# Substitutions in a minibinder against SecB

Our target was the preprotein translocase subunit SecB from Cytophagales.

Target sequence: MNVIPDKIQIVDVELLEFSFNRVGETNSSIKQVPSLEIGMHHELSKEDRILKFVFDGKLELKNEAQDILCKCNFKCSFVLKVENLDDFKREDGETIKFDPIIGLTCTGITYSTLRGIVFSKLLGTPLEHYMLPVIDPKSLMR

Starting binder: DEEIEKEADEAAEKFKKEAEELLKDLKEKEIFILEFGRLIIEEDPDGLRITLFGMDLDDKGEPRYSNTVYYQER

Folding the sequences together gives this model.
Amino acid sequence: MNVIPDKIQIVDVELLEFSFNRVGETNSSIKQVPSLEIGMHHELSKEDRILKFVFDGKLELKNEAQDILCKCNFKCSFVLKVENLDDFKREDGETIKFDPIIGLTCTGITYSTLRGIVFSKLLGTPLEHYMLPVIDPKSLMR
Amino acid sequence: DEEIEKEADEAAEKFKKEAEELLKDLKEKEIFILEFGRLIIEEDPDGLRITLFGMDLDDKGEPRYSNTVYYQER
């Protein structure tokens, strides 16, 4: 079962929340470690061949003493149209499930786009060099 | 170590409460959820420590939860 790139379109992107707060002093000569928490869920509208991906995230920069130096919170939604979505559909009792490959592929697309959005919004801050990390899809399990 | 285990249990419980609230909200809007996940990524010079919390629905529509910790080398 294959994902067909020509049948996937990002039809909407909305940055629902973005905030940046400096809490402590930052200094490039001090060890500072980022910590990222990112949540994601998929929404399916009954009437459409549309998947909605919603990401929310909290990025913190901490010093060696674990003091928070700055915080970033974001929330972004992506609407994808998958023309052949029904090809991945499975019935599982009372729930509708899809072949994991479509969710994994679309998550990769939207996460990569989110990486660019967050990078752009962090320009001019102490986190301006931060990039959402590349996550090996083979390391993810369901 | 008991403190590390307690923190992990608290994070898992927080995730379950978050997932329950999401399911309630989406049910009120008649939106189907396929899955919900949360990643905690801690960076250090050697790589990434990734904690993955997951939730999907079983064949009766009830939530199933999972968590996994793994490491990704830079």

Every structure and effect I describe was computed, and none was confirmed by experiment.

## Glu35Pro/Arg38Met/Gln72Asp

My read on the binder mutant Glu35Pro/Arg38Met/Gln72Asp was a large loss in predicted affinity. It could not be placed reliably on the target. Binder Glu35 had shared a backbone hydrogen bond with target His42, and Arg38 had formed salt bridges with target Glu37 and Asp56. Proline lacks an amide hydrogen and methionine a charge, so either could have hurt, as could disturbing Gln72's bonds to the target backbone.

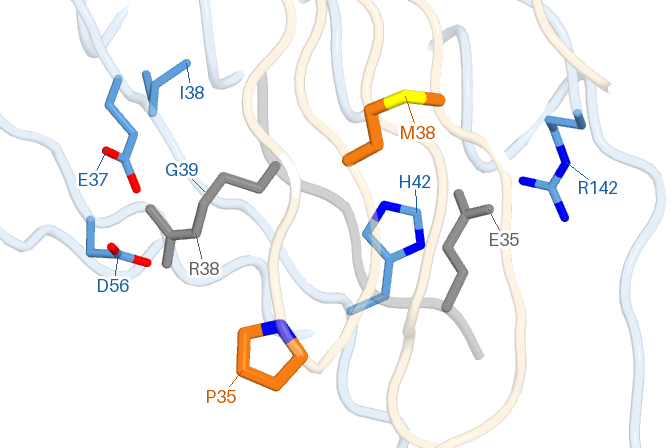
Glu35Pro/Arg38Met overlaid on the earlier pose near target Glu37, His42 and Asp56, with old side chains gray, new ones orange and target residues blue. In every panel, a dashed line is a polar contact in that particular model; some don't hold up in repeat predictions, and the text doesn't count them.

## Leu26Tyr/Leu57His

Next came Leu26Tyr/Leu57His, predicted to bind more loosely than the starting design. Tyr26 kept leucine's contact with target Glu43, added a hydrogen bond to it and reached target His41. His57, however, lost the backbone hydrogen bond to target Lys97, which may have outweighed those additions.

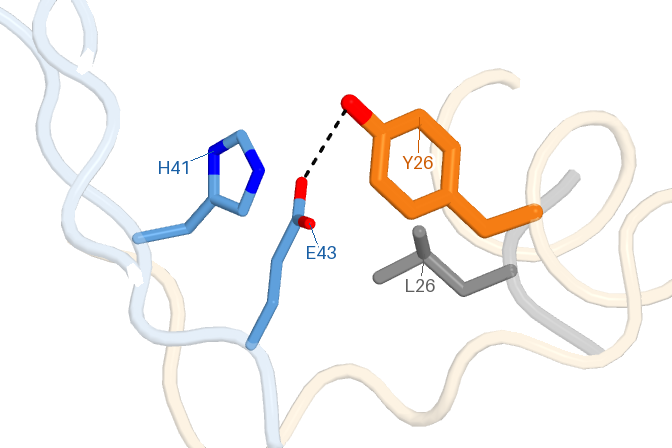
Leu26Tyr beside target His41 and Glu43.

## Leu22Tyr/Glu42Leu

With Leu22Tyr/Glu42Leu, the binder's modelled hold became far looser, and no dependable pose emerged. Leu22, in the binder's helix, had rested against target His41, while Glu42 only grazed target Ser35. I suspect tyrosine fitted poorly, though the two effects could not be separated.

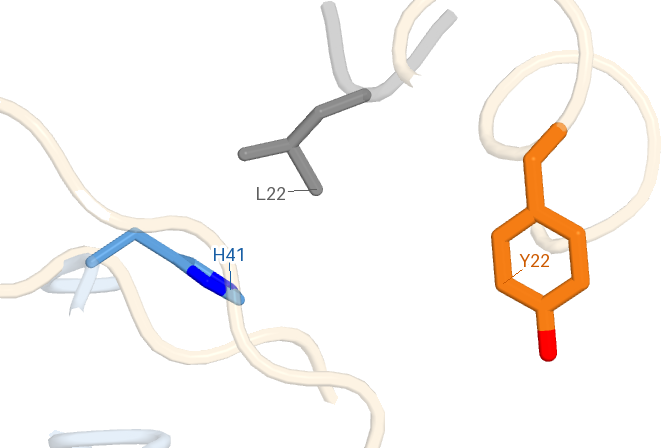
Leu22Tyr overlaid on the earlier pose beside target His41.

## Gly37Ser/Gly54Phe

I read Gly37Ser/Gly54Phe as a gain in predicted affinity, making it the best design so far. Ser37 preserved the backbone bond to target Met40. In the binder's second strand, Gly54 had made no lasting contact, whereas Phe54 lay against target Met141 and Arg142. The ring plausibly filled empty space, and both substitutions were carried forward.

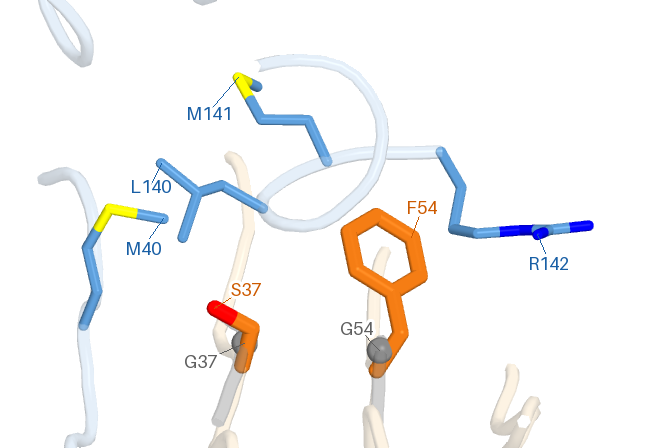
Gly37Ser/Gly54Phe with target Met40, Leu140, Met141 and Arg142.

## Phe32Thr/Ile33Glu/Gln72Phe

The mutant Phe32Thr/Ile33Glu/Gln72Phe was computed to bind far more loosely than the best design so far. Thr32 kept a backbone bond to target Leu44 and Glu33 gained one, but neighbouring binder Leu34 lost target His42 and Phe98. Phe72 also gave up glutamine's hydrogen bonds to the backbone of target Val134 and Asp136. Either loss might have mattered.

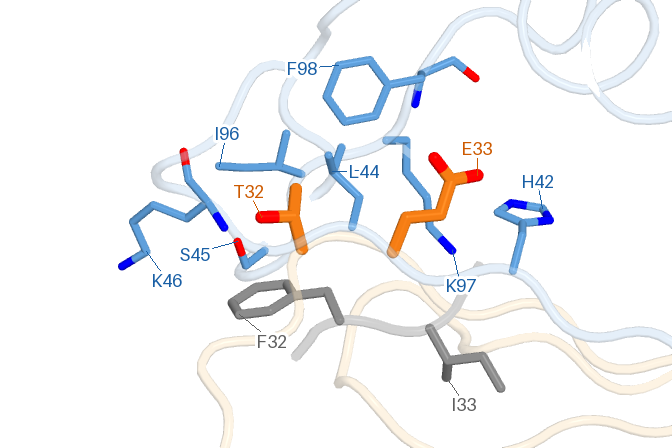
Phe32Thr/Ile33Glu near target His42, Leu44 and Phe98, with the old binder overlaid on the new pose.

## Glu30Asp/Leu57Tyr

The change was Glu30Asp/Leu57Tyr, and the predicted hold was far looser, without a trustworthy pose. Binder Glu30 and Leu57 had only brushed target Lys46 and Lys97, respectively, so the contacts did not explain such a large drop.

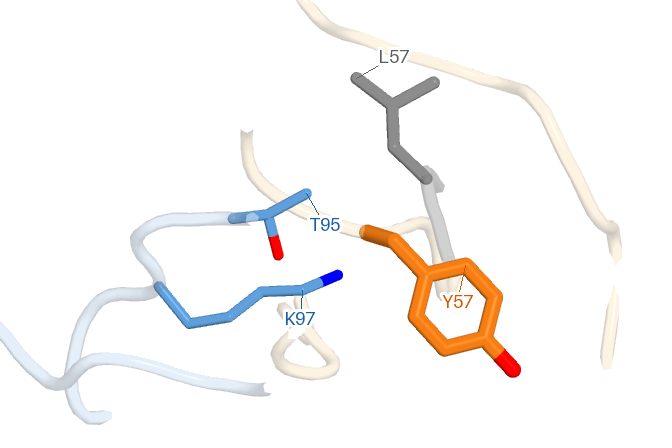
Leu57Tyr overlaid on the earlier pose near target Thr95 and Lys97.

## Leu34Asn/Leu48Ser/Leu57Met

My reading of Leu34Asn/Leu48Ser/Leu57Met was a steep fall in expected affinity, with the binder's placement left uncertain. Leu34 had nestled among target His42, Leu44 and Phe98, and Leu48 against target Pro133. Smaller, polar replacements probably served these largely nonpolar patches badly.

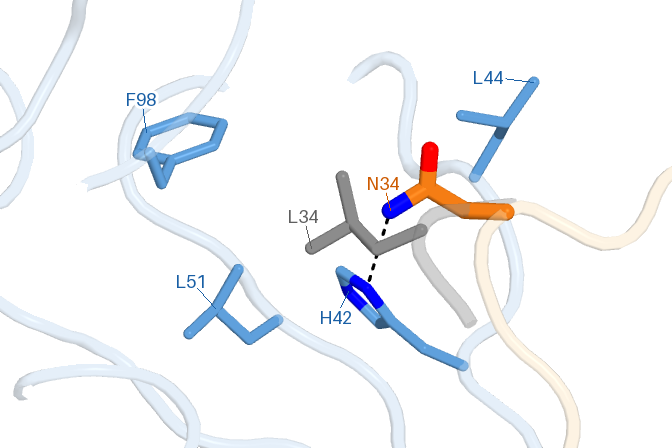
Leu34Asn with target His42, Leu44, Leu51 and Phe98.

## Glu35Gly/Phe36Tyr

Then came Glu35Gly/Phe36Tyr, predicted to bind more tightly than the best design so far, and it was carried forward. Gly35 shed side-chain contacts with target His42 and Met141 but kept its backbone bond, while Tyr36 stayed against target Met40 and His41. Binder Ser37 now touched target Leu140, and binder Leu39 and Leu52 reached target Ser139. Perhaps removing the glutamate let that target helix settle closer.

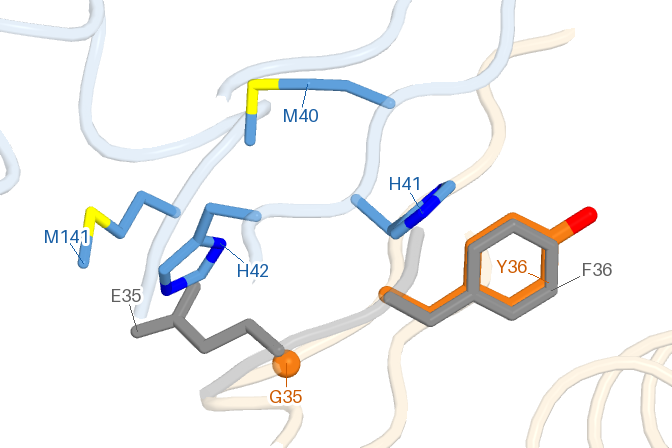
Glu35Gly/Phe36Tyr with target Met40, His41, His42 and Met141.

## Leu22Ala/Gly61Ser

After Leu22Ala/Gly61Ser, the computed grip was far weaker. Ala22 no longer reached target His41, and Ser61 lost a faint contact with target Thr95. Binder Ser37 and Leu39 also lost contacts with target Leu140 and Ser139, suggesting that the disturbance spread along the interface.

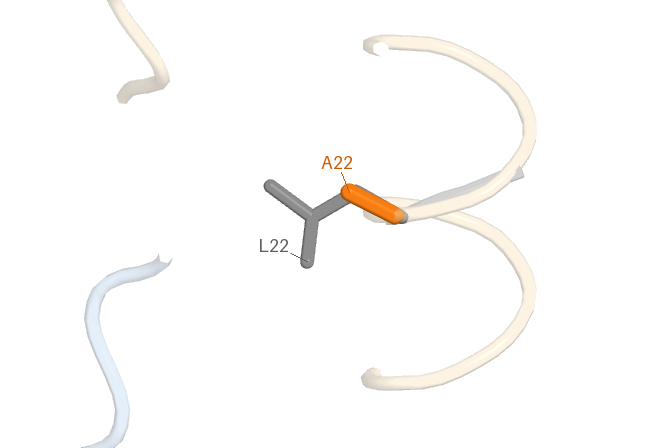
Leu22Ala with the old binder overlaid on the new pose and no target residue near enough to draw.

## Leu26Phe/Asp56Lys

I read Leu26Phe/Asp56Lys as a loss in predicted affinity. Phe26 added contact with target His41, but binder Asp56 had formed a salt bridge with target Arg142, which Lys56 scarcely touched. Putting a positive charge beside that arginine was a plausible cost.

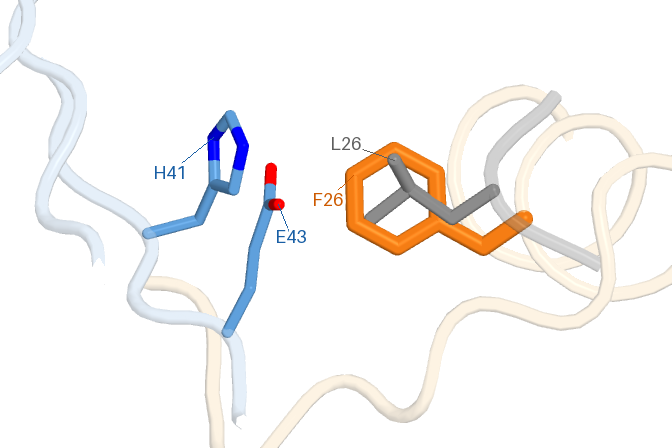
Leu26Phe beside target His41 and Glu43.

## Leu34Phe/Arg38Glu

The mutant Leu34Phe/Arg38Glu was modelled as a far looser binder, with no reliable placement. Reversing the charge at binder position 38 would set an acid against target Glu37 and Asp56, arginine's former partners. Phenylalanine may also have crowded Leu34's spot by target His42 and Phe98.

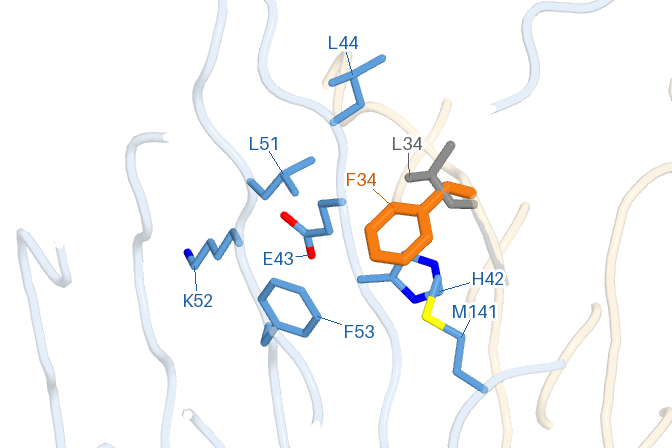
Leu34Phe overlaid on the earlier pose near target His42, Leu44 and Phe53.

## Leu22Ser/Ser37Ile/Gln72Trp

The change was Leu22Ser/Ser37Ile/Gln72Trp, and the expected hold was much looser, with the pose unresolved. Binder Ser37 and Gln72 had hydrogen-bonded to the backbone of target Leu140 and Val134. Isoleucine has no hydroxyl, tryptophan is much bulkier than glutamine, and Ser22 was probably too short for target His41, so all three were suspects.

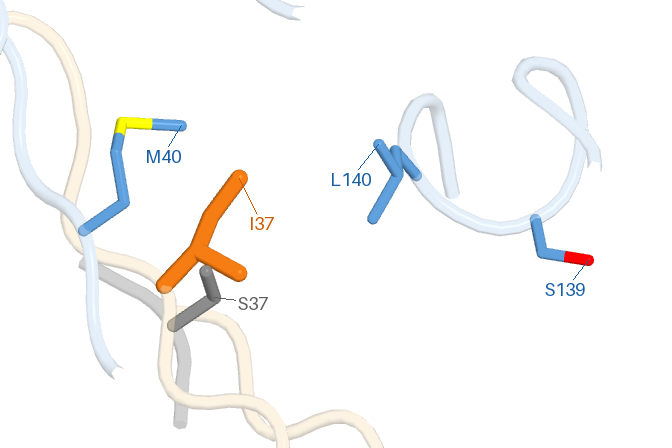
Ser37Ile with target Met40, Ser139 and Leu140.

## Glu30Asp/Glu43Pro/Leu52Glu

My read on Glu30Asp/Glu43Pro/Leu52Glu was a large gain in predicted affinity, and it became the best design so far. Asp30 preserved the salt bridge with target Lys46. Binder Glu43 had only skimmed target Val33 and Pro34, whereas Pro43 sat against target Ser35. Glu52 kept leucine's contact with target Ser139 and added a hydrogen bond. That bond and proline's rigidity may both have helped, but neither was tested alone.

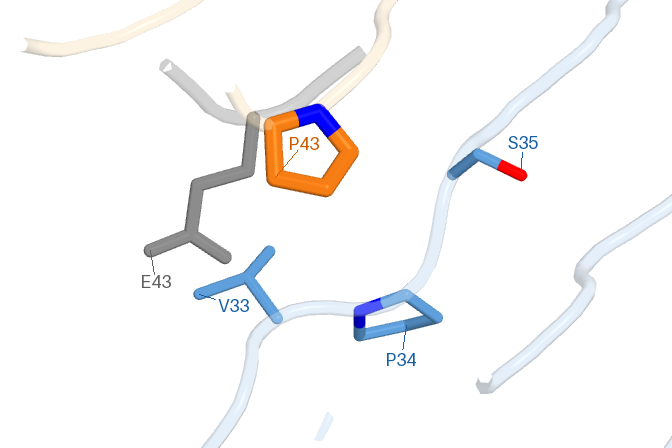
Glu43Pro with target Val33, Pro34 and Ser35.

## Ile31Asn/Thr68Phe

Next was Ile31Asn/Thr68Phe, predicted to bind less tightly than the best design so far. Asn31 hydrogen-bonded to target Glu43 and Phe68 leaned on target Arg142, while binder Leu39 lost target Ile135. An exposed hydrogen bond competes with water, so it may have been a poor trade for isoleucine's nonpolar surface.

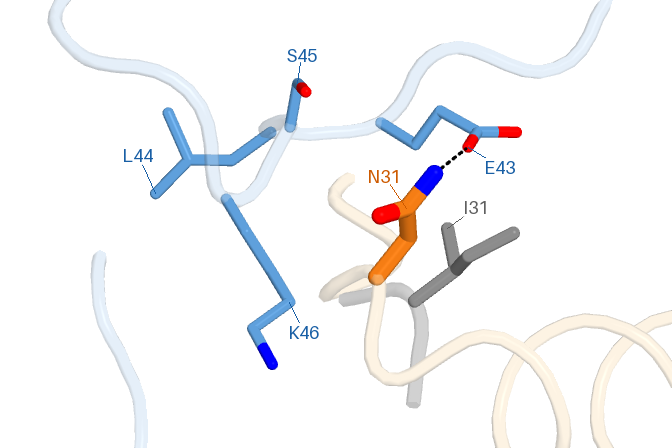
Ile31Asn near target Glu43 and Lys46.

## Leu26His/Tyr70Glu

With Leu26His/Tyr70Glu, the modelled hold loosened. His26 replaced leucine's packing against target Glu43 with a hydrogen bond, and Glu70 lost tyrosine's light touch on target Ser139. Again, a polar partner for that glutamate seemed to offer little, although the second substitution clouded the comparison.

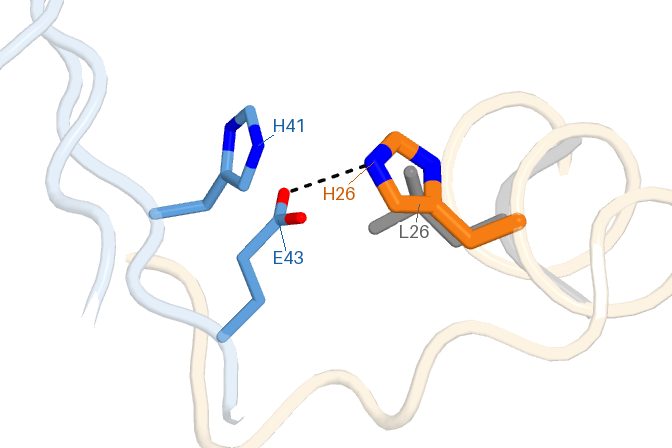
Leu26His beside target His41 and Glu43.

## Ile31Asn/Phe32Glu/Glu42Leu

I read Ile31Asn/Phe32Glu/Glu42Leu as a drop in computed affinity. Asn31 hydrogen-bonded to target Glu43 and the backbone of target Lys46, while Leu42 remained marginal. Glu32 kept its backbone bond but lost the ring's contacts with target Leu44 and Ile96, a greasy patch that probably suited an acid poorly.

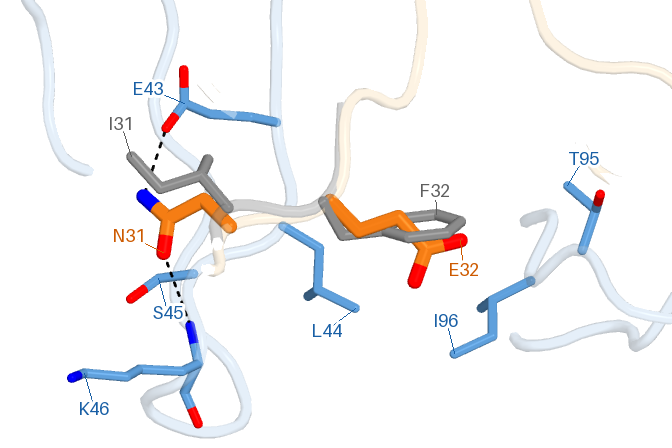
Ile31Asn/Phe32Glu near target Glu43, Leu44, Lys46 and Ile96.

## Ser37Ala/Ile41Thr

The mutant Ser37Ala/Ile41Thr was predicted to be a far looser binder. Both positions kept their strand pairing, and Thr41 even added a hydrogen bond to the backbone of target Leu36. But Ala37 lost serine's bond to the backbone of target Leu140, and binder Leu39 lost target Ser139 and Leu140. The hydroxyl may have anchored that helix, though reduced nonpolar bulk at binder position 41 could also have counted.

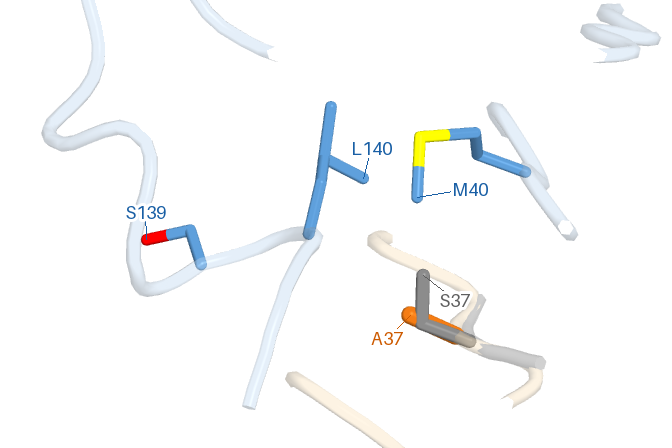
Ser37Ala with target Met40, Ser139 and Leu140.

## Ile33Asp/Asp59Arg

The change was Ile33Asp/Asp59Arg, and the predicted hold was looser. Arg59 turned a like-charge approach to target Asp92 into a salt bridge. Yet Asp33 formed a backbone bond with target Leu44 while binder Leu34 lost its bond to target His42, just as with Glu33 earlier. I inferred that an acid here distorted the strand pairing.

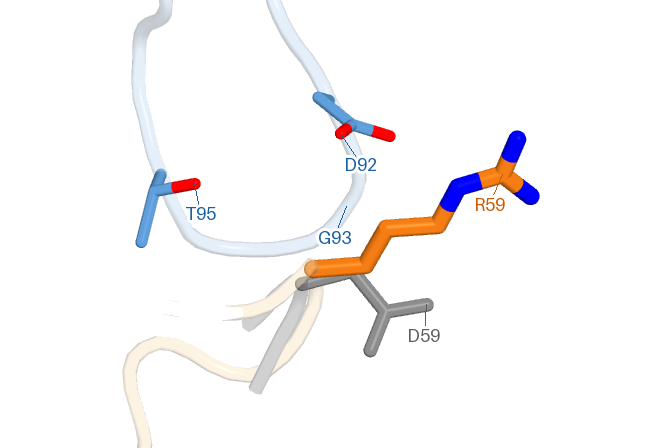
Asp59Arg with target Asp92, Gly93 and Thr95.

## The resulting design

The best design overall carried Glu30Asp/Glu35Gly/Phe36Tyr/Gly37Ser/Glu43Pro/Leu52Glu/Gly54Phe. It had a confidently modelled interface and was predicted to bind far more tightly than the start.

Final binder: DEEIEKEADEAAEKFKKEAEELLKDLKEKDIFILGYSRLIIEPDPDGLRITEFFMDLDDKGEPRYSNTVYYQER

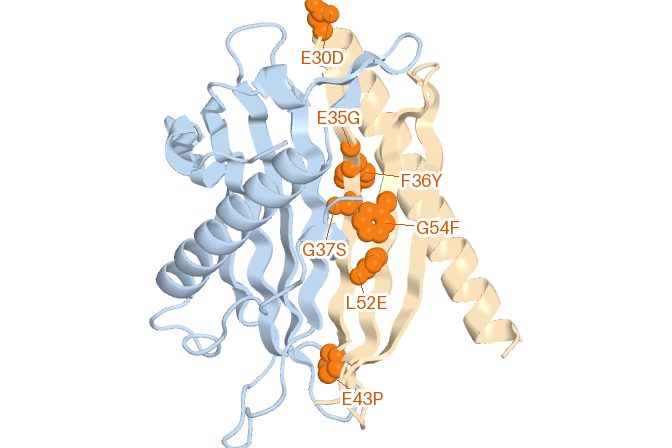
The whole final complex, with the target pale blue, the binder pale orange and substituted side chains as orange spheres.

## What this target wants

The predictions favored a binder strand, spanning positions 32 to 41, paired backbone to backbone with the target from Leu44 back to Leu36. Along it, they favored nonpolar side chains at 32, 33, 34, 39 and 41, an aromatic ring at 36, and arginine at 38 facing target Glu37 and Asp56. Beside it, binder Leu22, Leu26 and Ile31 covered target His41 and Glu43, and an acid at 30 met target Lys46.

Each improvement also added contacts around target Ser139 to Arg142. There the favored binder combination was small Gly35 and Ser37, hydrogen-bonding Glu52 and aromatic Phe54, with Pro43 farther along by target Ser35.

The predictions argued against proline within the paired stretch, acids at binder positions 32, 33 or 38, lysine at 56, and replacing the leucines at 22, 26 or 34. Because substitutions always came in groups, these preferences remained inferences. Added hydrogen bonds repeatedly failed to rescue mutants that had lost packing or backbone pairing.